Editing a nanobody against a bacteriophage CI repressor from Leptospira

The starting design is a nanobody whose three CDR loops sit against a largely helical face of the Leptospira bacteriophage CI repressor protein. All structures and binding outcomes here are computed, and none has been checked by experiment.

Target: MEHDNTEIISEEIAERFTYALEYLKKNFGETQNSIASRMKIASSNLSRIANRKIPLTWPMAITFEYVTDVSAEWVFYGKADMFVDKKRGGNFTDDEIRFFTKIKKNAELFKIVKALSMTKSDKYELILNLVLNLNK

Starting nanobody: QVKLQQSGGGLVQPGGSLRLSCAASESVFDLAILGWYRQAPGNQRELVATIASERLINYADSVKGRFTISRDNAKNTVYLQMNNLEPGDTAVYYCNLKKFLLSGGKDEYWGQGTQVTVSS

Predicted structure:
Amino acid sequence: MEHDNTEIISEEIAERFTYALEYLKKNFGETQNSIASRMKIASSNLSRIANRKIPLTWPMAITFEYVTDVSAEWVFYGKADMFVDKKRGGNFTDDEIRFFTKIKKNAELFKIVKALSMTKSDKYELILNLVLNLNK
Amino acid sequence: QVKLQQSGGGLVQPGGSLRLSCAASESVFDLAILGWYRQAPGNQRELVATIASERLINYADSVKGRFTISRDNAKNTVYLQMNNLEPGDTAVYYCNLKKFLLSGGKDEYWGQGTQVTVSS
């Protein structure tokens, strides 16, 4: 893929970069300060990129990828997986993540799923058939 | 499915103030980029402001110092406080919520739109 060495601030790049920073903080506890320290840059540079004060350059995106596993190609073009190593994404599809979020938000559904996780696996076919019949 | 319900807006004289609100149907603000966009007749929709966190806020140059974006995660609501309004601020204002997907795509949601009219 051709990588443009532009010094122009891109709204789309800044949005993906901002999202990545929040994702890393929320899901892995990685702060901008800790990431910047590992990248060997000033701690303010990440927020300045996210706030459209300076552009994200391709070399910076590659360094960010090396430190965080967030794909430089995703940040720049939005067409690759967000993480180069799917282990940080948990090896789940986006539909699976939406499903897990739905379960976490509904206390009664969470109780049911937790109870199912304690059920012997040889009962799963019976339980599934009951649920599917309720949806008829 | 996230639904965004907008409120606020209306007619105001130049120099006046308005506050727009946008409430989400679900608790989805913690990992999302929230924004306000506007569209005047005959123009493309343009960014007004975005917020990802209290430290990651962006404003269009035309509204800096006059508009303030904020959010209340407990109420699932994003706000736009608009001060010192000018006739050029006349537009339909839309709230927006973005979530980026691990597969590289995005989920994006728009509010229904709120008219803001600034005229003497």

Numbering is sequential along each chain, not an antibody scheme. In CDR1, Leu31 lies against target Tyr19, Glu22 and Tyr23, and Asp30 pairs with target Lys26. CDR2 reaches target Thr18, Glu22, Asn51 and Arg52. In CDR3, Lys98 pairs with target Glu15, Phe100 settles beside target Tyr19, and Leu102 extends to target Met82.

The first step combines I57H in CDR2 with F100L in CDR3, and predicted affinity decreases sharply. Binder Ile57 had a backbone hydrogen bond to target Asn51, while Phe100 sat among target Glu15, Arg16, Tyr19 and Trp74. The variant cannot be placed reliably. Losing the aromatic ring is a plausible cause, but the two edits are not separated.

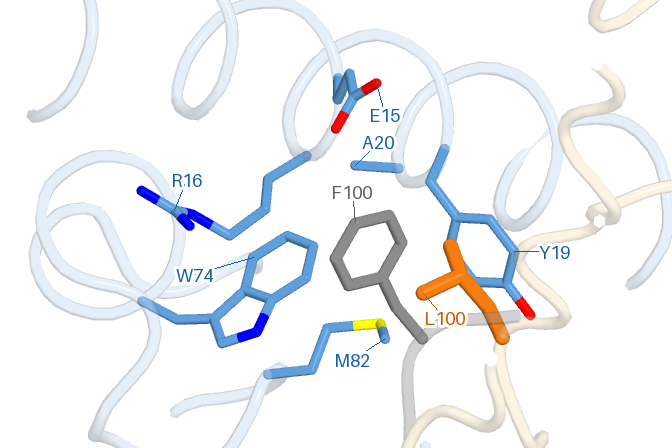
F100L laid onto the earlier pose near target Glu15, Arg16, Tyr19 and Trp74, with the old side chain gray, the new one orange and target residues blue. Dashes in these pictures mark polar contacts in a single prediction; some don't hold up in repeat predictions, and the text doesn't count them.

Next, F100A alone is far inferior by the score, with no dependable pose. Alanine's methyl group cannot span the space between target Tyr19 and Trp74, which suggests that the ring is an anchor.

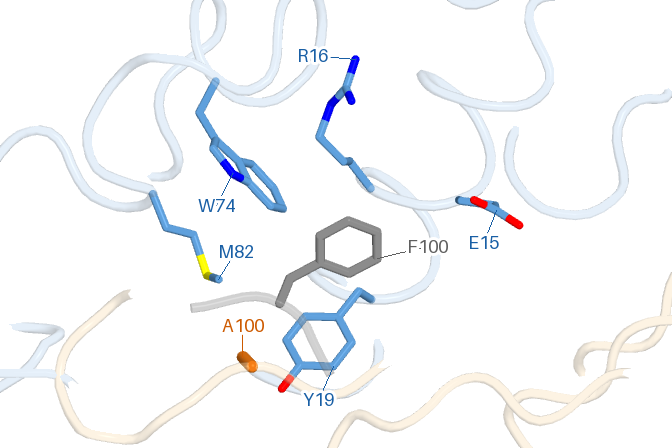
F100A laid onto the earlier pose beside target Tyr19 and Trp74.

With L102D in CDR3, predicted binding is greatly reduced. Leucine touched target Tyr23, Met82, Phe83, Gly89 and Ile97, a mostly nonpolar patch. No convincing complex emerges with aspartate, probably because its charge would lose contact with water there.

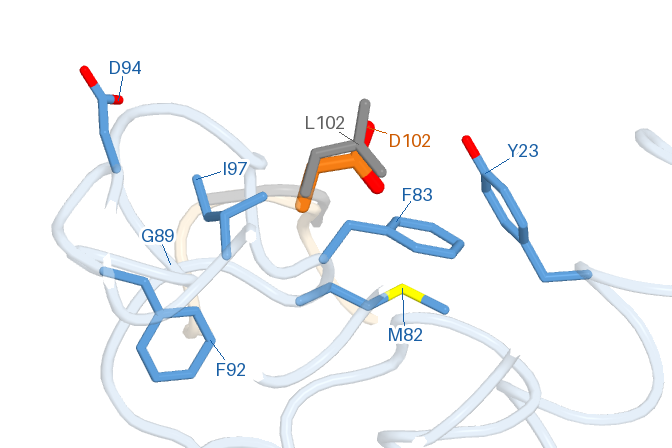
L102D among target Tyr23, Met82, Phe83 and Ile97.

Pairing L56F in CDR2 with L102T increases predicted affinity. Binder Leu56 touched target Thr18, Glu22 and Ser47; phenylalanine keeps the first two and trades the serine for Leu21 and Ala50. Binder Thr102 covers less than leucine did, but retains target Tyr23 and Met82, including the backbone hydrogen bond with Met82. Binder Arg55 gains a hydrogen bond to target Gln32, while Ile33 and Ile57 of the binder lose contacts. The ring's nonpolar packing may drive the gain, though neither edit is isolated. Both enter the baseline.

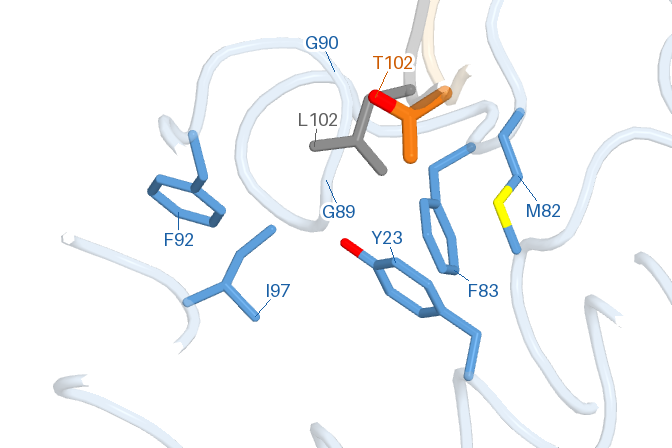
L102T near target Tyr23, Met82 and Phe83.

L31W with F100Q is predicted to impair binding severely. Binder Leu31 fitted against target Tyr19, Glu22, Tyr23 and Lys26, where tryptophan may be too bulky, and glutamine removes the ring at 100. Without a trustworthy pose, either or both could be responsible.

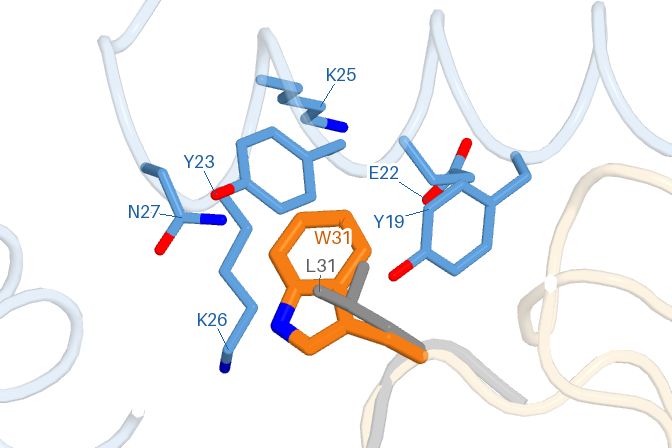
L31W laid onto the earlier pose by target Tyr19, Glu22, Tyr23 and Lys26.

The step F56Y greatly reduces predicted binding and leaves the docking uncertain. Only a hydroxyl is added. Since the ring rested against target Leu21 and Ala50, its tip may lack room or a hydrogen-bonding partner.

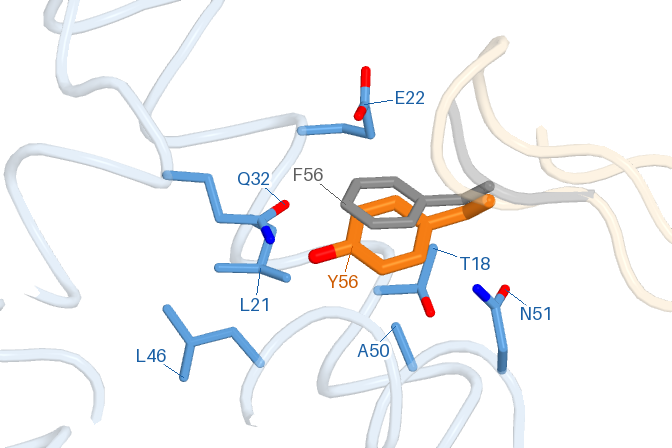
F56Y laid onto the earlier pose among target Thr18, Leu21, Glu22 and Ala50.

Predicted affinity also decreases steeply with T50D in CDR2. Threonine only grazed target Glu11, Glu15 and Arg52. The variant has no reliable placement, but repulsion from the two glutamates is a reasonable guess.

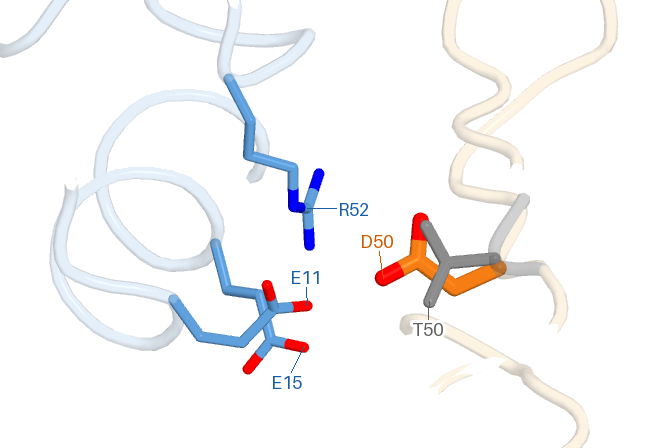
T50D laid onto the earlier pose near target Glu11, Glu15 and Arg52.

F56M leaves predicted binding essentially unchanged. Methionine keeps target Thr18, Glu22 and Ala50 but misses Leu21. Binder Ile33 regains target Tyr19, and binder Arg55 loses its bond to Gln32. A flexible nonpolar chain apparently serves about as well as the ring, and the baseline keeps Phe56.

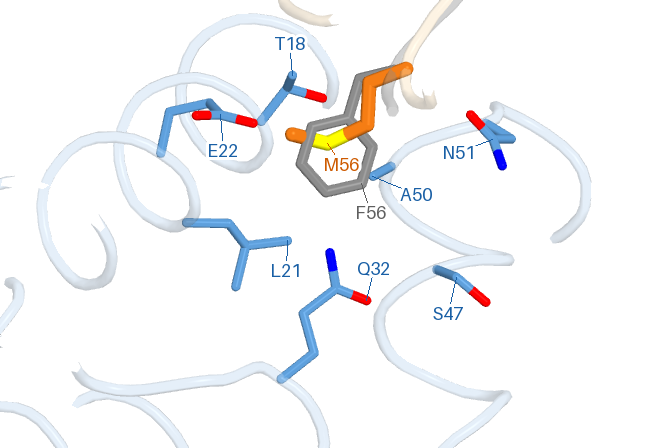
F56M beside target Thr18, Leu21, Glu22 and Ala50.

N58Y in CDR2 is superior by the score. Both side chains lie against target Arg52, but an aromatic face may suit arginine's flat, positive group better than a small amide does. Binder Ile33 also recovers contact with target Tyr19. Tyr58 joins the baseline.

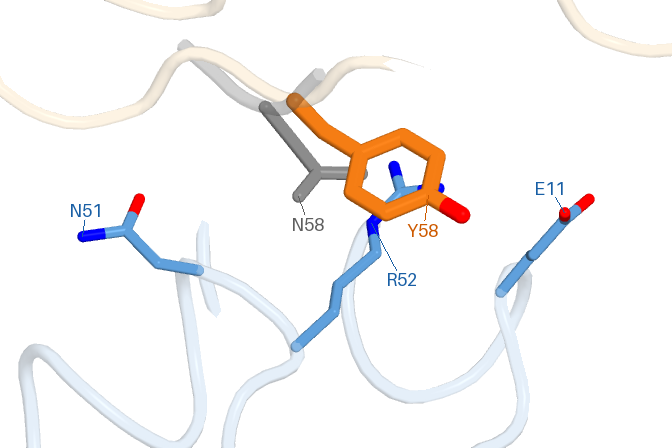
N58Y beside target Glu11, Asn51 and Arg52.

For G104D in CDR3, predicted binding is much reduced, and no credible pose results. Glycine sat just at the edge of target Trp74, Gly78, Ala80, Asp81 and Met82. Aspartate could crowd this spot, repel Asp81 or distort the binder's loop.

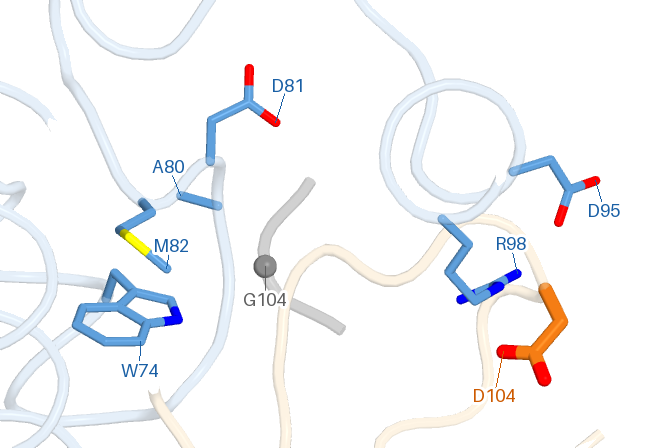
G104D laid onto the earlier pose near target Trp74, Asp81 and Met82.

The CDR3 pair K98S and D107R decreases predicted affinity. Serine hardly reaches target Glu15, so the salt bridge from binder Lys98 disappears, and a new one from binder Lys106 apparently does not compensate. Binder position 107 has no stable contact before or after, which makes the lost lysine the likelier cause without proving it.

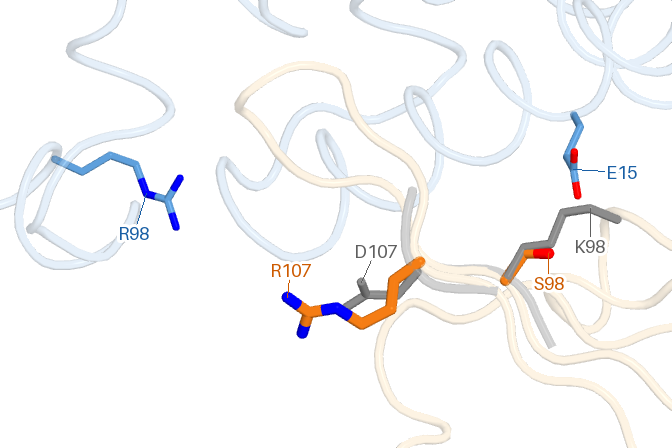
K98S and D107R with target Glu15 and Arg98.

Together, S53M and Y58V in CDR2 are far inferior by the score. Binder Ser53 hydrogen-bonded to target Glu22; methionine touches Tyr19 and Glu22 without that bond. Valine still meets target Arg52 but offers no aromatic face. Binder Thr50 and Arg55 lose hydrogen bonds too, so several losses may add up.

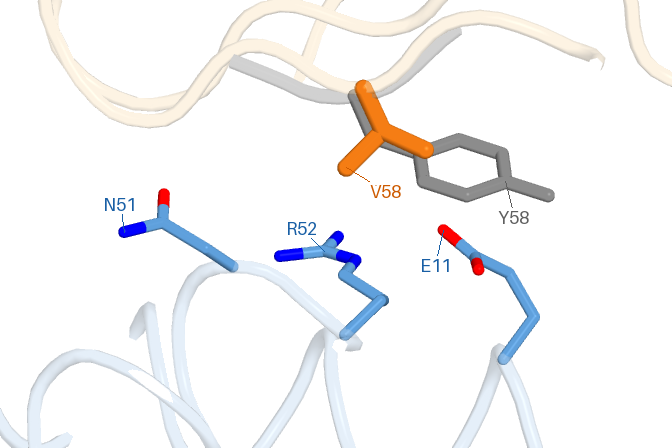
Y58V beside target Asn51 and Arg52.

Combining L31Y with G104M is predicted to impair binding heavily. Both enlarge a side chain, one against target Tyr19, Glu22 and Tyr23, the other near Trp74 and Met82. Crowding is plausible, but there is no dependable model to show it.

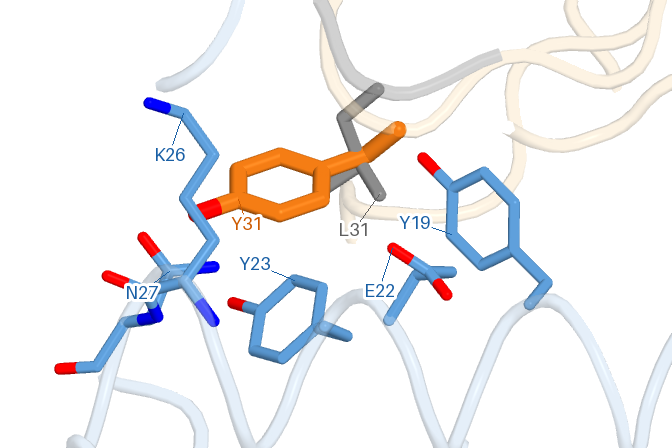
L31Y laid onto the earlier pose by target Tyr19, Glu22 and Tyr23.

With F100Y, predicted binding is about the same. Tyrosine preserves the ring's contacts and adds a hydrogen bond to target Glu15. CDR3 gains other polar contacts, while binder Ile33 loses target Tyr19. The new bond may merely repay the cost of taking the hydroxyl out of water. The baseline keeps Phe100.

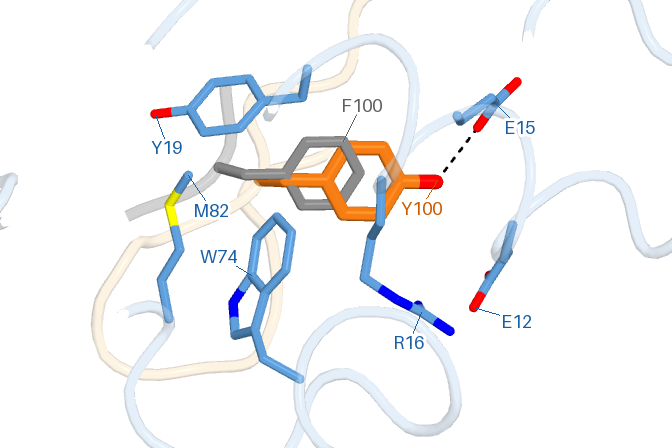
F100Y among target Glu15, Arg16, Tyr19 and Trp74.

E26D in CDR1 with Y58E sharply decreases predicted affinity. Binder position 26 makes no lasting contact either way. Binder Glu58 still touches target Arg52, but no salt bridge appears, and binder Leu31 and Ile33 both lose target Tyr19. The missing ring, or an added acid near target Glu11, may be to blame.

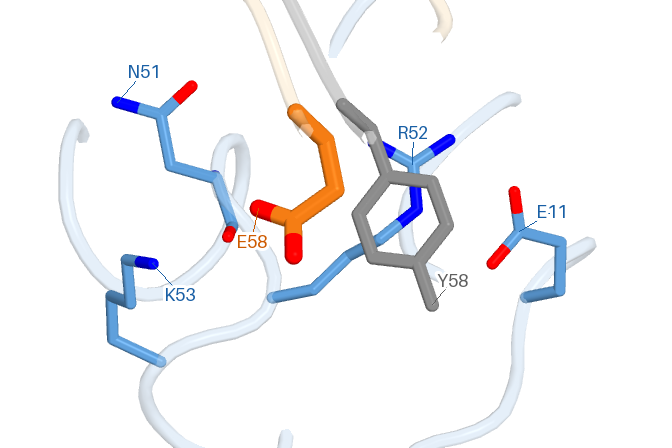
Y58E near target Glu11, Arg52 and Lys53.

A52L in CDR2 with F100Y improves predicted binding. Alanine only brushed target Thr18, whereas leucine rests against Thr18, Tyr19 and Glu22. Binder Tyr100 again bonds to target Glu15, and binder Thr50 loses its bond to Arg52. Because F100Y alone was neutral on this baseline, the gain probably comes from leucine filling a gap, perhaps helped by the tyrosine. Both edits are carried forward.

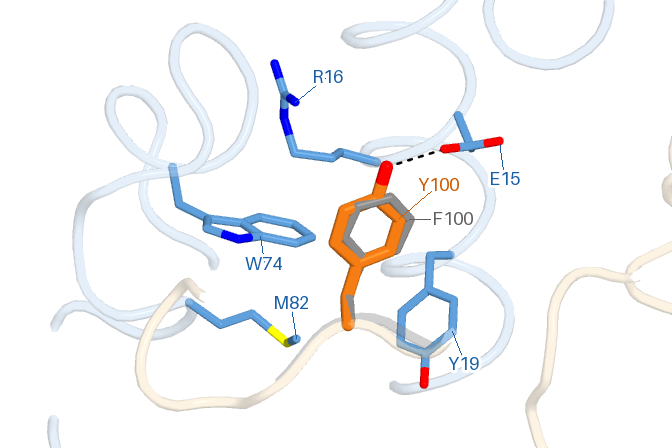
F100Y with target Glu15, Tyr19, Trp74 and Met82.

T102F is far inferior by the score. Threonine touched target Tyr23 and Gly89 and shared a backbone hydrogen bond with Met82. The variant finds no secure pose, possibly because a rigid ring cannot fit where leucine and threonine did.

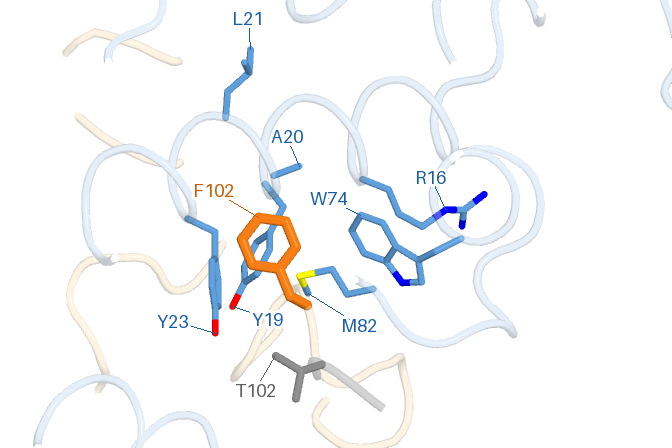
T102F laid onto the earlier pose near target Tyr19, Tyr23 and Met82.

With I57V and Y100S, predicted affinity decreases drastically and the placement is unreliable. Binder Ile57 only skimmed target Asn51, so suspicion falls on removing the ring from among target Glu15, Arg16, Tyr19 and Trp74, as with F100A.

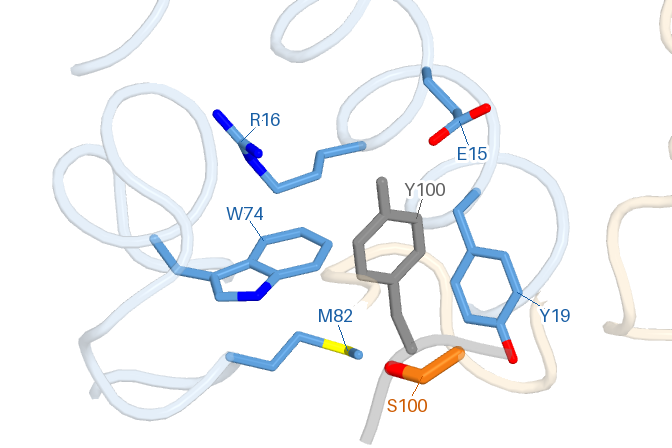
Y100S laid onto the earlier pose among target Glu15, Arg16, Tyr19 and Trp74.

The best design carries A52L, L56F, N58Y, F100Y and L102T. It is far superior to the start by the score, and its interface is modelled with confidence.

Final nanobody: QVKLQQSGGGLVQPGGSLRLSCAASESVFDLAILGWYRQAPGNQRELVATILSERFIYYADSVKGRFTISRDNAKNTVYLQMNNLEPGDTAVYYCNLKKYLTSGGKDEYWGQGTQVTVSS

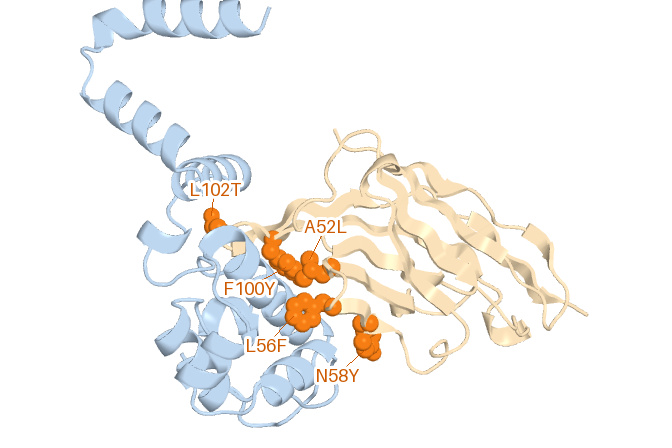
The final complex, with the target pale blue, the binder pale orange and side chains that differ from the start as orange spheres.

The predictions favor a binder with phenylalanine or tyrosine at 100, against target Tyr19 and Trp74. Along the target helix bearing Thr18 and Glu22, they favor nonpolar packing from leucine at 52 and phenylalanine or methionine at 56, with binder Leu31 retained. Tyrosine at 58 suits target Arg52, and a modest, uncharged residue at 102 suits the backbone pairing with target Met82. Around this core, binder Asp30, Ser53 and Lys98 keep polar links to target Lys26, Glu22 and Glu15, respectively. The predictions disfavor losing the ring at 100, aspartate at 50, 102 or 104, tyrosine at 56, and phenylalanine at 102.